The binder in this study covers a patch of loops and adjoining helix on a thioredoxin domain-containing protein from Hydrocarboniphaga. The patch offers a tryptophan ring, several small or nonpolar side chains, and stretches of backbone available for hydrogen bonding.

Target sequence: MALAAMSASAHAVSVGEPAPQLEAQDQSGAWQRLDSFKGKVVYIDFWASWCAPCRRSMPALDRLRTQWSNDLIVVGVNVDSEKPDALAFLKKTPVKFPIVFDPEGSWASRFDAPGMPTGYLIDRDGIVRHVNVGYQPSELSELEDLIKKAVEGRS

Starting design, a helical minibinder of 66 residues: SNETEKEKKERELQEAQVELAALERAPVTEESRKRIRKFVKRFRERFPEKLKHPWFRNRFEALLAL

The predicted pose of the binder on its target:
């Protein structure tokens, strides 16, 4: 209750800090755990069916997943209260990366996501290297460079 | 037609998310408190269903407590 409770949201995400742990079930019911991806670069994308920019950002992330298929894990975290809304969105905007469900928004809150979409680039050691708020197509090349740097590590 | 009103509500919600994040980061002053109260009132009128979601509700409660 004490200091930990007071700092929970401030502790959630800062560039240069460890990412919060995420454990959630995907569409198949399989558990996805962030710490199981140690050694890989991870991009966590928080999204919702009511998020118009997500219709453009999610296909862009799927292309990045394909481009970096050996080194990059993309996970979409859906915050819709009603799962059918998320599934309808995915039918119109299919992606091949895992989608996990956060209907209470507890993971979005722990990551301190300021809006939808928000993405978190997490390096091979589990450290947050970039927070991408919103979607602007002009920012995609910067994200690609950051992914490349994270994949290459200190090299 | 449903998509037109739906699209407008989605755009307005995107704009509201930007304002919400900005208010959360602004220095706490009497002026920012007034902006918070106006924003919360408008959001409650326009997106009452979103305030049922804990991710929105908890953030609005924290803002009003500033």
């Amino acid at each position: 209750m004490a200091l930990a409770a007071m700092s929970a949201s401030a502790h959630a995400v800062s560039v240069g800090e460890p990412a919060p742990q995420l454990e959630a079930q995907d569409q198949s019911g399989a558990w996805q755990r962030l710490d199981s991806f140690k050694g890989k670069v991870v991009y966590i994308d928080f999204w919702a069916s009511w998020c118009a920019p997500c219709r453009r950002s999610m296909p862009a992330l799927d292309r990045l997943r394909t481009q970096w298929s050996n080194d990059l894990i993309v996970v979409g975290v859906n915050v819709d209260s009603e799962k059918p809304d998320a599934l309808a969105f995915l039918k119109k905007t299919p992606v091949k990366f895992p989608i996990v469900f956060d209907p209470e928004g507890s993971w979005a809150s722990r990551f301190d996501a300021p809006g939808m979409p928000t993405g978190y680039l997490i390096d091979r050691d589990g450290i947050v290297r970039h927070v991408n708020v919103g979607y602007q197509p002009s920012e995609l090349s910067e994200l690609e460079d950051l992914i490349k740097k994270a994949v290459e590590g200190r090299s | 037609s449903n998509e037109t009103e739906k699209e407008k509500k989605e755009r307005e919600l995107q704009e509201a998310q930007v304002e919400l994040a900005a208010l959360e980061r602004a220095p706490v002053t009497e002026e920012s408190r007034k902006r918070i109260r106006k924003f919360v009132k408008r959001f409650r009128e326009r997106f009452p269903e979103k305030l049922k979601h804990p991710w929105f509700r908890n953030r609005f409660e924290a803002l009003l407590a500033l």

At the outset, the binder's Glu10, Leu13, Gln17, Lys50, Trp55 and Phe56 gather around the target's Trp50. Its Gln14, Gln17, Trp55 and Arg59 hydrogen-bond to the backbone of the target loop running from Ala113 to Met116. Each round mutates the parent, meaning the best design so far, and is judged against it. All structures and binding effects described here come from calculation, not experiment.

## Round 1: H53Q

His53, in a binder loop, hydrogen-bonds to the backbone of the target's Val79 and Pro103. Replacing it with glutamine is predicted to improve binding, and H53Q is carried forward.

Gln53 bonds to the target's Trp50 instead, perhaps because a flexible amide can reach partners that a ring cannot. Elsewhere, the binder's Glu10 meets target Ala52, its Ala21 meets Pro114, and its Arg25 forms a salt bridge with Asp112, while its Trp55 loses a backbone bond to Ala113. The benefit may lie partly in this wider adjustment.

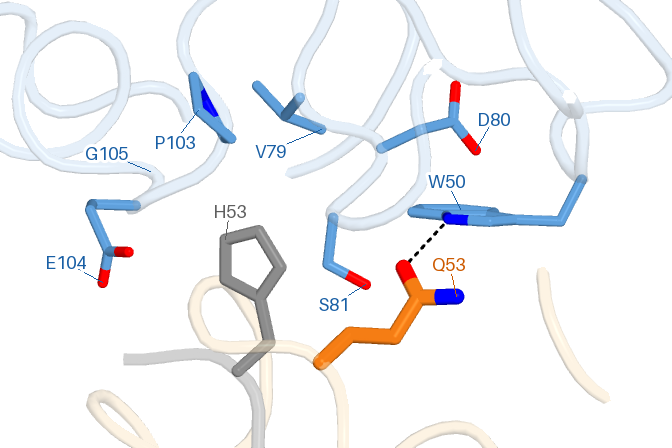
H53Q, with the old side chain in gray, the new one in orange, and target residues including Trp50, Val79 and Pro103 in blue. These views use one predicted model apiece and draw its polar contacts as dashes; only those that persist from model to model count as bonds in the text.

## Round 2: R57P

Arg57, in the binder's fourth helix, only grazes the target's Glu104. Proline here is strongly disfavored by the calculation.

No reliable binding arrangement emerges. So slight a contact hardly explains this; more likely proline, which lacks a backbone NH, distorts a helix bearing several interface residues.

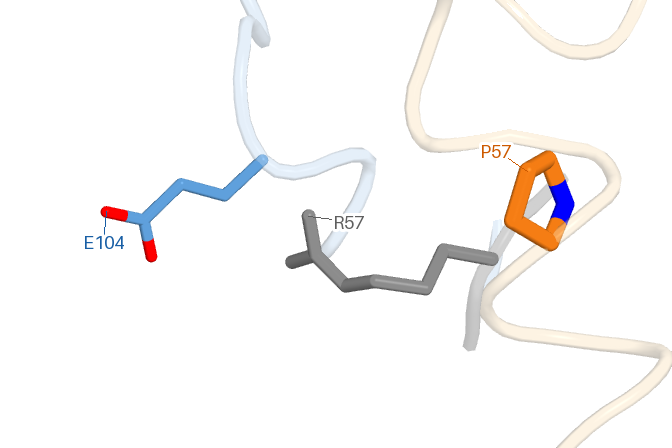
R57P beside the target's Glu104.

## Round 3: W55Q

The binder's Trp55 lies against the target's Trp50, Val79, Gly105, Ala108 and Met116. With glutamine in its place, the design scores far below the parent.

The binder shifts to another position, where Gln55 has no lasting contact with the target. A smaller, polar amide is probably a poor filling for this largely nonpolar hollow.

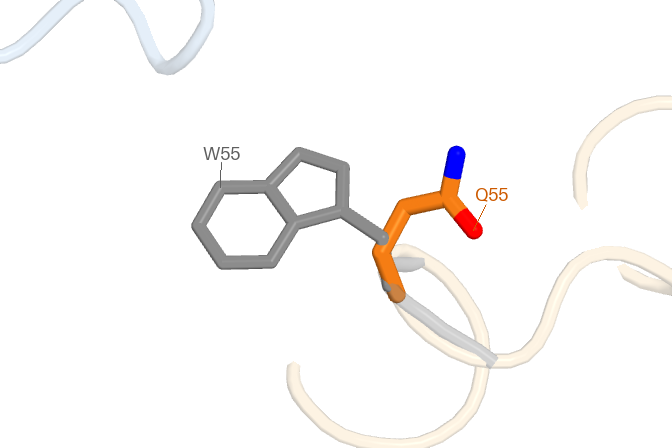
W55Q in an overlay of the two binders, with no target residue drawn.

## Round 4: P54Q

Pro54, at the start of the binder's fourth helix, rests on the target's Ser81 and Glu104. The mutation to glutamine is expected to reduce affinity sharply.

Yet Gln54 still touches Glu104 and bonds through its backbone to Ser81, and the binder's Gln53 and Asn58 gain hydrogen bonds. The contacts do not explain the loss, though proline's rigidity may help shape the entry to the helix.

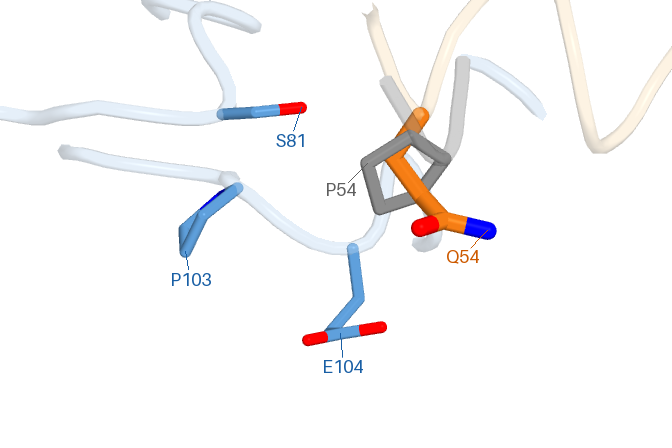
P54Q with the target's Ser81, Pro103 and Glu104.

## Round 5: E10Y

Glu10, on the binder's first helix, touches the target's Ala52. Tyrosine at this position is computed to be highly unfavorable.

The variant cannot be placed on the target with any certainty. The ring may be too bulky for this spot, or the glutamate may help stabilize the binder's own lysine-rich helix.

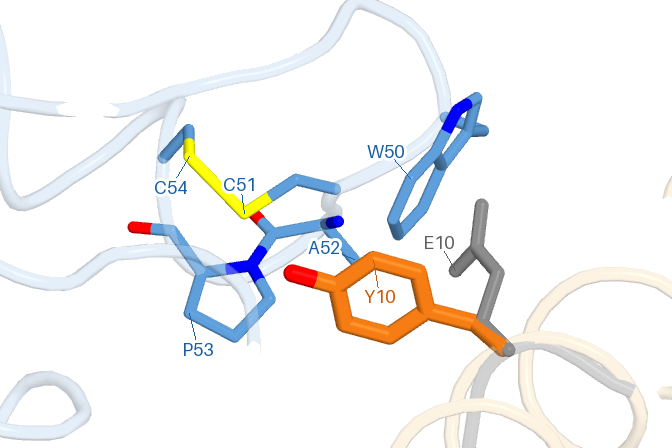
An overlay of E10Y near the target's Trp50, Ala52 and Pro53.

## Round 6: R25Q

The binder's Arg25 forms a salt bridge with the target's Asp112. Exchanging it for glutamine is predicted to impair binding.

Gln25 makes no persistent contact with the target. Being shorter and neutral, it cannot reproduce the charge pairing, which is the likely cost.

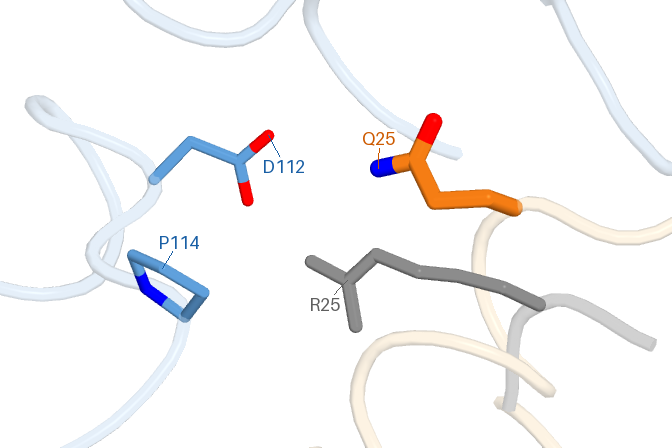
R25Q with the target's Asp112 and Pro114.

## Round 7: L13N+F56Y

The binder's Leu13 and Phe56 both press against the target's Trp50, from different helices. Changing them to asparagine and tyrosine is heavily disfavored by the calculation.

No dependable complex is found. Both mutations add polarity beside the tryptophan ring, but this round cannot divide the blame between them.

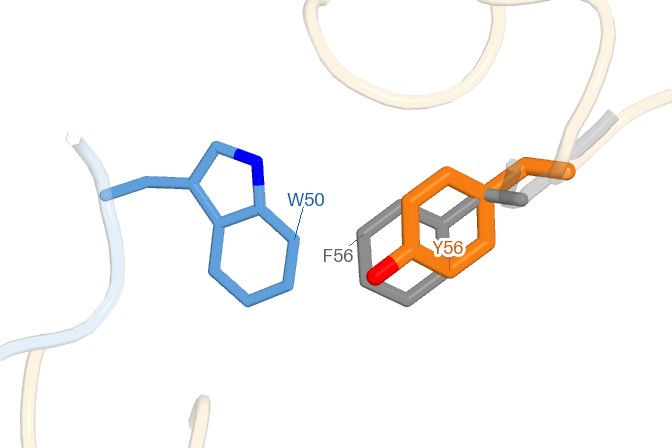
An overlay of the F56Y mutation beside the target's Trp50.

## Round 8: L13N

Here the binder's Leu13, in contact with target Trp50, becomes asparagine while Phe56 stays. The single mutant scores far below the parent.

Its placement is again uncertain, probably because asparagine cannot supply leucine's nonpolar surface and is also a weaker helix former. L13N is thus enough to account for the previous result, and the effect of F56Y alone remains unknown.

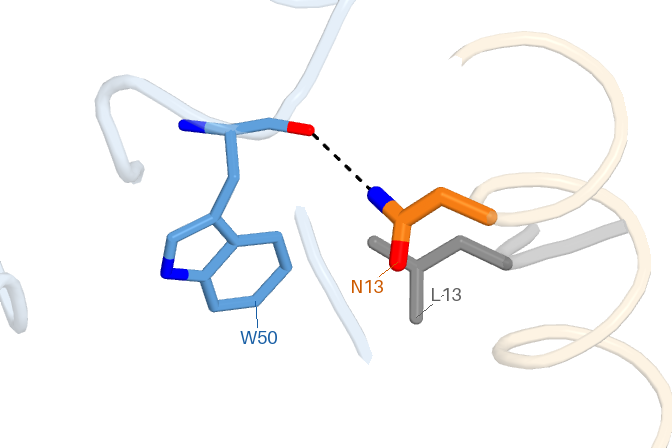
L13N next to the target's Trp50.

## Round 9: R25Y+K50R

The binder's Arg25 pairs with target Asp112, and the binder's Lys50, in its third helix, leans on target Trp50. Tyrosine and arginine at these respective positions are expected to reduce affinity greatly.

The model gives no trustworthy binding mode. Tyrosine cannot form the salt bridge, and arginine may crowd the tryptophan, but neither mutation is tested alone.

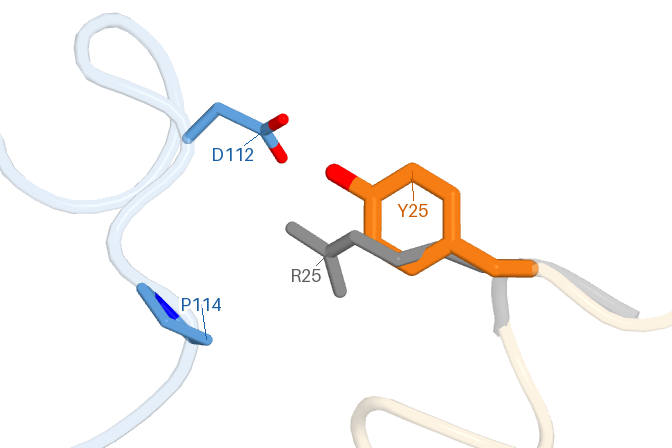
An overlay of the R25Y mutation near the target's Asp112 and Pro114.

## Round 10: W55F

The binder's Trp55, in the hollow lined by target Trp50, Val79, Gly105, Ala108 and Met116, now becomes phenylalanine. The mutation is favored by the calculation and joins H53Q in the parent.

Phe55 keeps these neighbors except Gly105 and adds Ala113 and Gly115. The binder's Gln53 gives up its hydrogen bond to Trp50, lying against that residue instead and bonding to both the backbone and side chain of target Ser81. The smaller ring may seat more comfortably while preserving the nonpolar contact that glutamine could not.

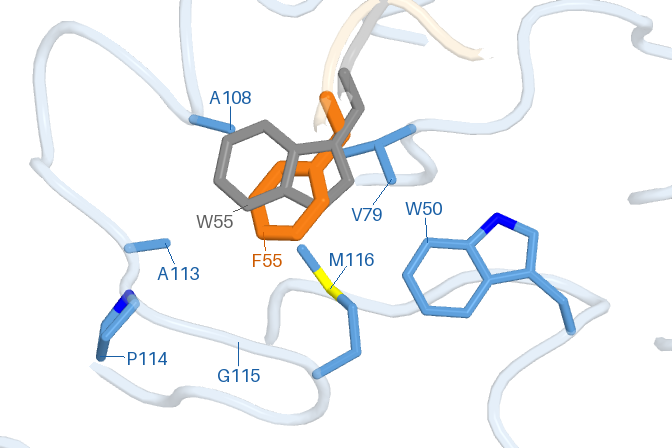
W55F among the target's Trp50, Val79, Ala108 and Ala113 to Met116.

## Round 11: A21G+F55S

The binder's Ala21 touches target Pro114, and its Phe55 occupies the hollow beside target Trp50. Trimming them to glycine and serine is predicted to impair binding severely.

The binder docks differently, with Gly21 just brushing target Ser109 and Ser55 just brushing Glu104. Loss of the ring is a plausible cause, given W55Q, but glycine also removes a methyl group and may loosen the first helix.

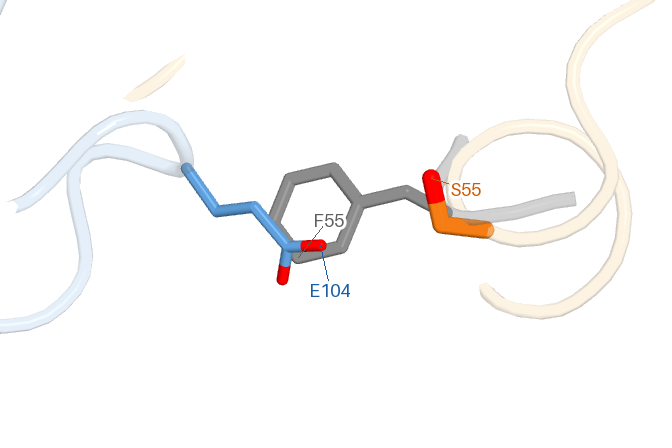
An overlay of the F55S mutation with the target's Glu104.

## Round 12: L13K

The binder's Leu13, against target Trp50, is this time replaced by lysine. The change is computed to be very unfavorable.

No well-defined complex results. Lysine suits helices and has a long carbon chain, yet it fares as asparagine did, suggesting that the site wants a truly nonpolar side chain.

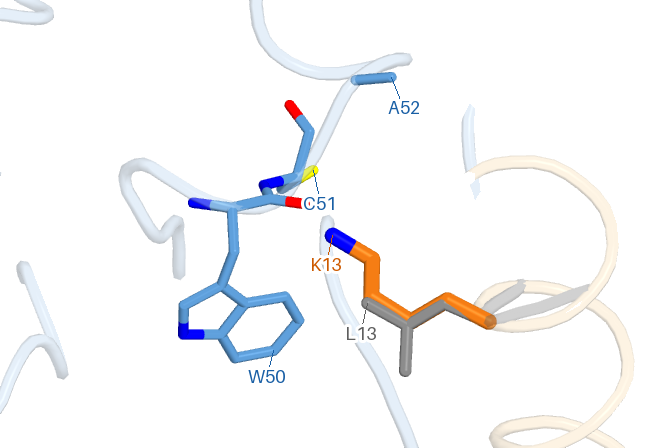
An overlay of L13K beside the target's Trp50, Cys51 and Ala52.

## Round 13: Q53S

The binder's Gln53 lies along target Trp50 and hydrogen-bonds to Ser81. The serine variant scores far below the parent.

Its position on the target is unresolved. Serine can form hydrogen bonds, but is probably too short to span both partners.

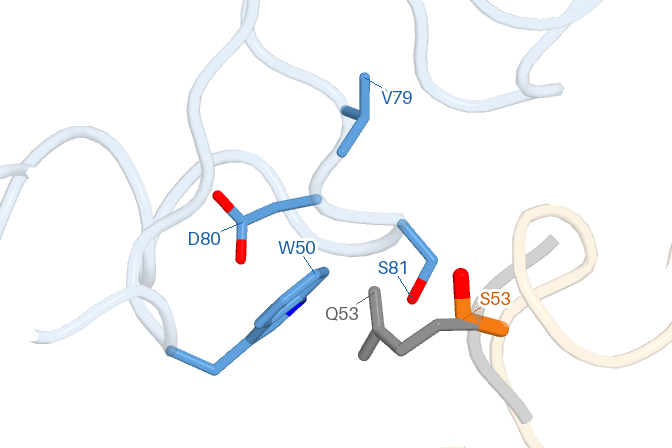
An overlay of Q53S with the target's Trp50, Val79, Asp80 and Ser81.

## Round 14: R59V

The binder's Arg59 rests against target Pro114 and hydrogen-bonds to its backbone. Valine here is expected to reduce affinity by a wide margin.

The calculation finds no convincing way to dock it. Valine lacks arginine's reach and side-chain hydrogen-bond donors, and its branching may also weaken the helix.

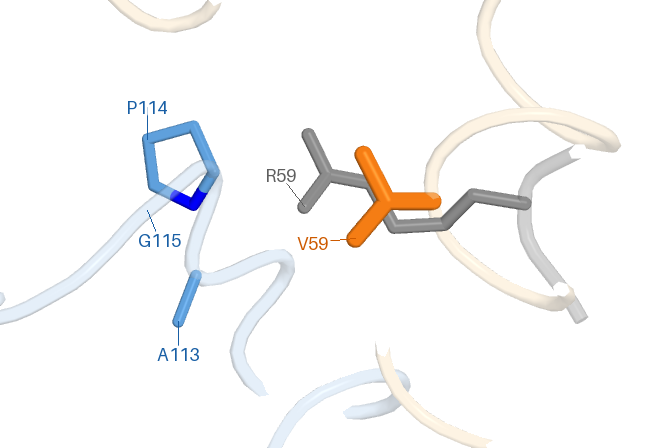
R59V near the target's Ala113, Pro114 and Gly115.

## Round 15: K50Q+F60I

The binder's Lys50 touches target Trp50, whereas its Phe60 has no regular contact with the target. With glutamine and isoleucine respectively, the design scores above the parent, and both mutations are kept.

Gln50 still touches the tryptophan, Ile60 still has no consistent target partner, and the binder's Phe55 loses contact with Ala113. These contacts offer no explanation. Removing a charge or adjusting the binder's internal packing might help, but neither mutation can be credited separately.

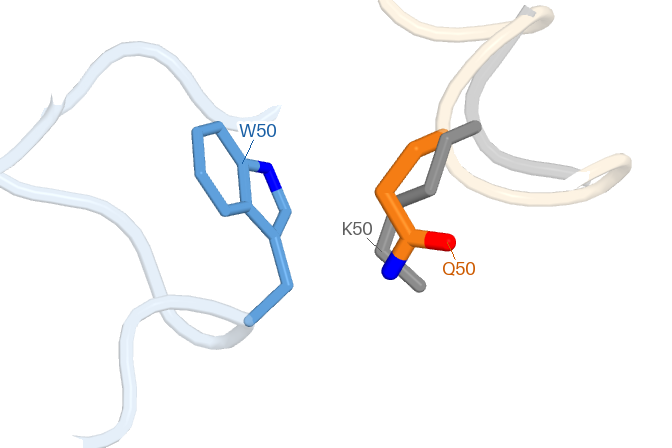
The K50Q mutation beside the target's Trp50.

## Round 16: F55Y

The binder's Phe55 contacts the target's Trp50, Val79, Ala108, Gly115 and Met116. Tyrosine is predicted to leave binding about unchanged, so the parent keeps phenylalanine.

Tyr55 retains most of the packing and hydrogen-bonds to the backbone of Ala113 and Gly115. The salt bridge from binder Arg25 to target Asp112, which had lapsed in the parent, returns. The new bonds may merely repay the cost of taking a hydroxyl out of water.

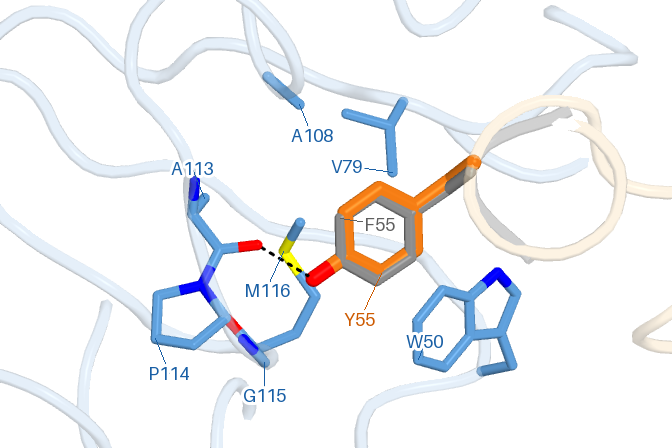
F55Y among the target's Trp50, Val79, Ala108 and Ala113 to Met116.

## Round 17: Q50E+F55V

The binder's Gln50 and Phe55 both touch target Trp50, with Phe55 also filling the adjacent hollow. Substituting glutamate and valine is strongly disfavored by the calculation.

No reliable arrangement is obtained. Valine may be too small for the hollow, and glutamate brings a negative charge next to the tryptophan; either or both could be responsible.

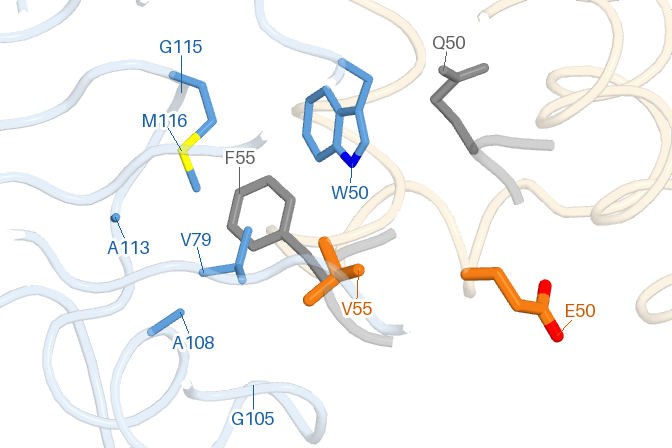
Q50E+F55V with target residues including Trp50, Val79, Ala108 and Met116.

## The resulting interface

The best design comes from round 15 and carries K50Q+H53Q+W55F+F60I. It scores far above the starting design, and its interface is modelled with confidence.

Final sequence: SNETEKEKKERELQEAQVELAALERAPVTEESRKRIRKFVKRFRERFPEQLKQPFFRNRIEALLAL

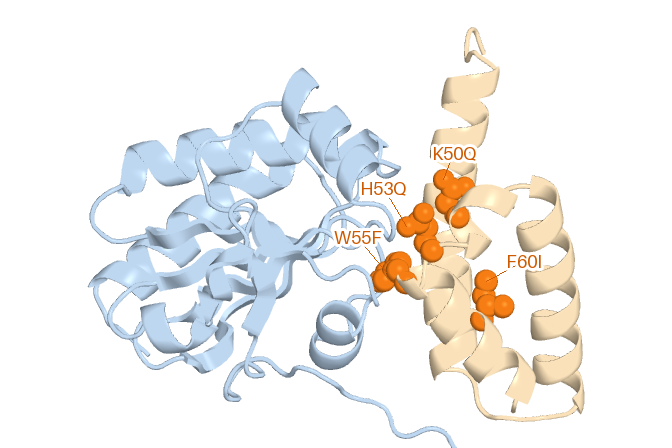
The final complex, with the target in pale blue, the binder in pale orange, and side chains that differ from the start as orange spheres.

The predictions favor a binder that surrounds the target's Trp50 and fills the neighboring hollow formed by Val79, Ala108, Gly115 and Met116. Binder position 55 wants an aromatic ring, with phenylalanine ahead of tryptophan and about level with tyrosine. Position 13 wants a nonpolar side chain such as leucine. Phe56 and Gln50 of the binder complete the enclosure, though neither is tested in isolation.

Around this core, the calculations prefer long polar side chains: Gln53 reaching target Ser81, and Arg59 reaching the backbone of Pro114. The binder's Gln14 and Gln17 bond to the backbone of Met116, and its Asn58 to that of Glu104, but these residues are never varied. Pro54 and Glu10 outscore the replacements tried, as does Arg25, although its salt bridge is absent from the final model.

The changes to avoid, by these predictions, are polar or charged residues at binder position 13, small or nonaromatic ones at 55, short ones at 53 and 59, and proline at 57 within the helix. Extra hydrogen bonds alone do not guarantee better predicted binding to this surface.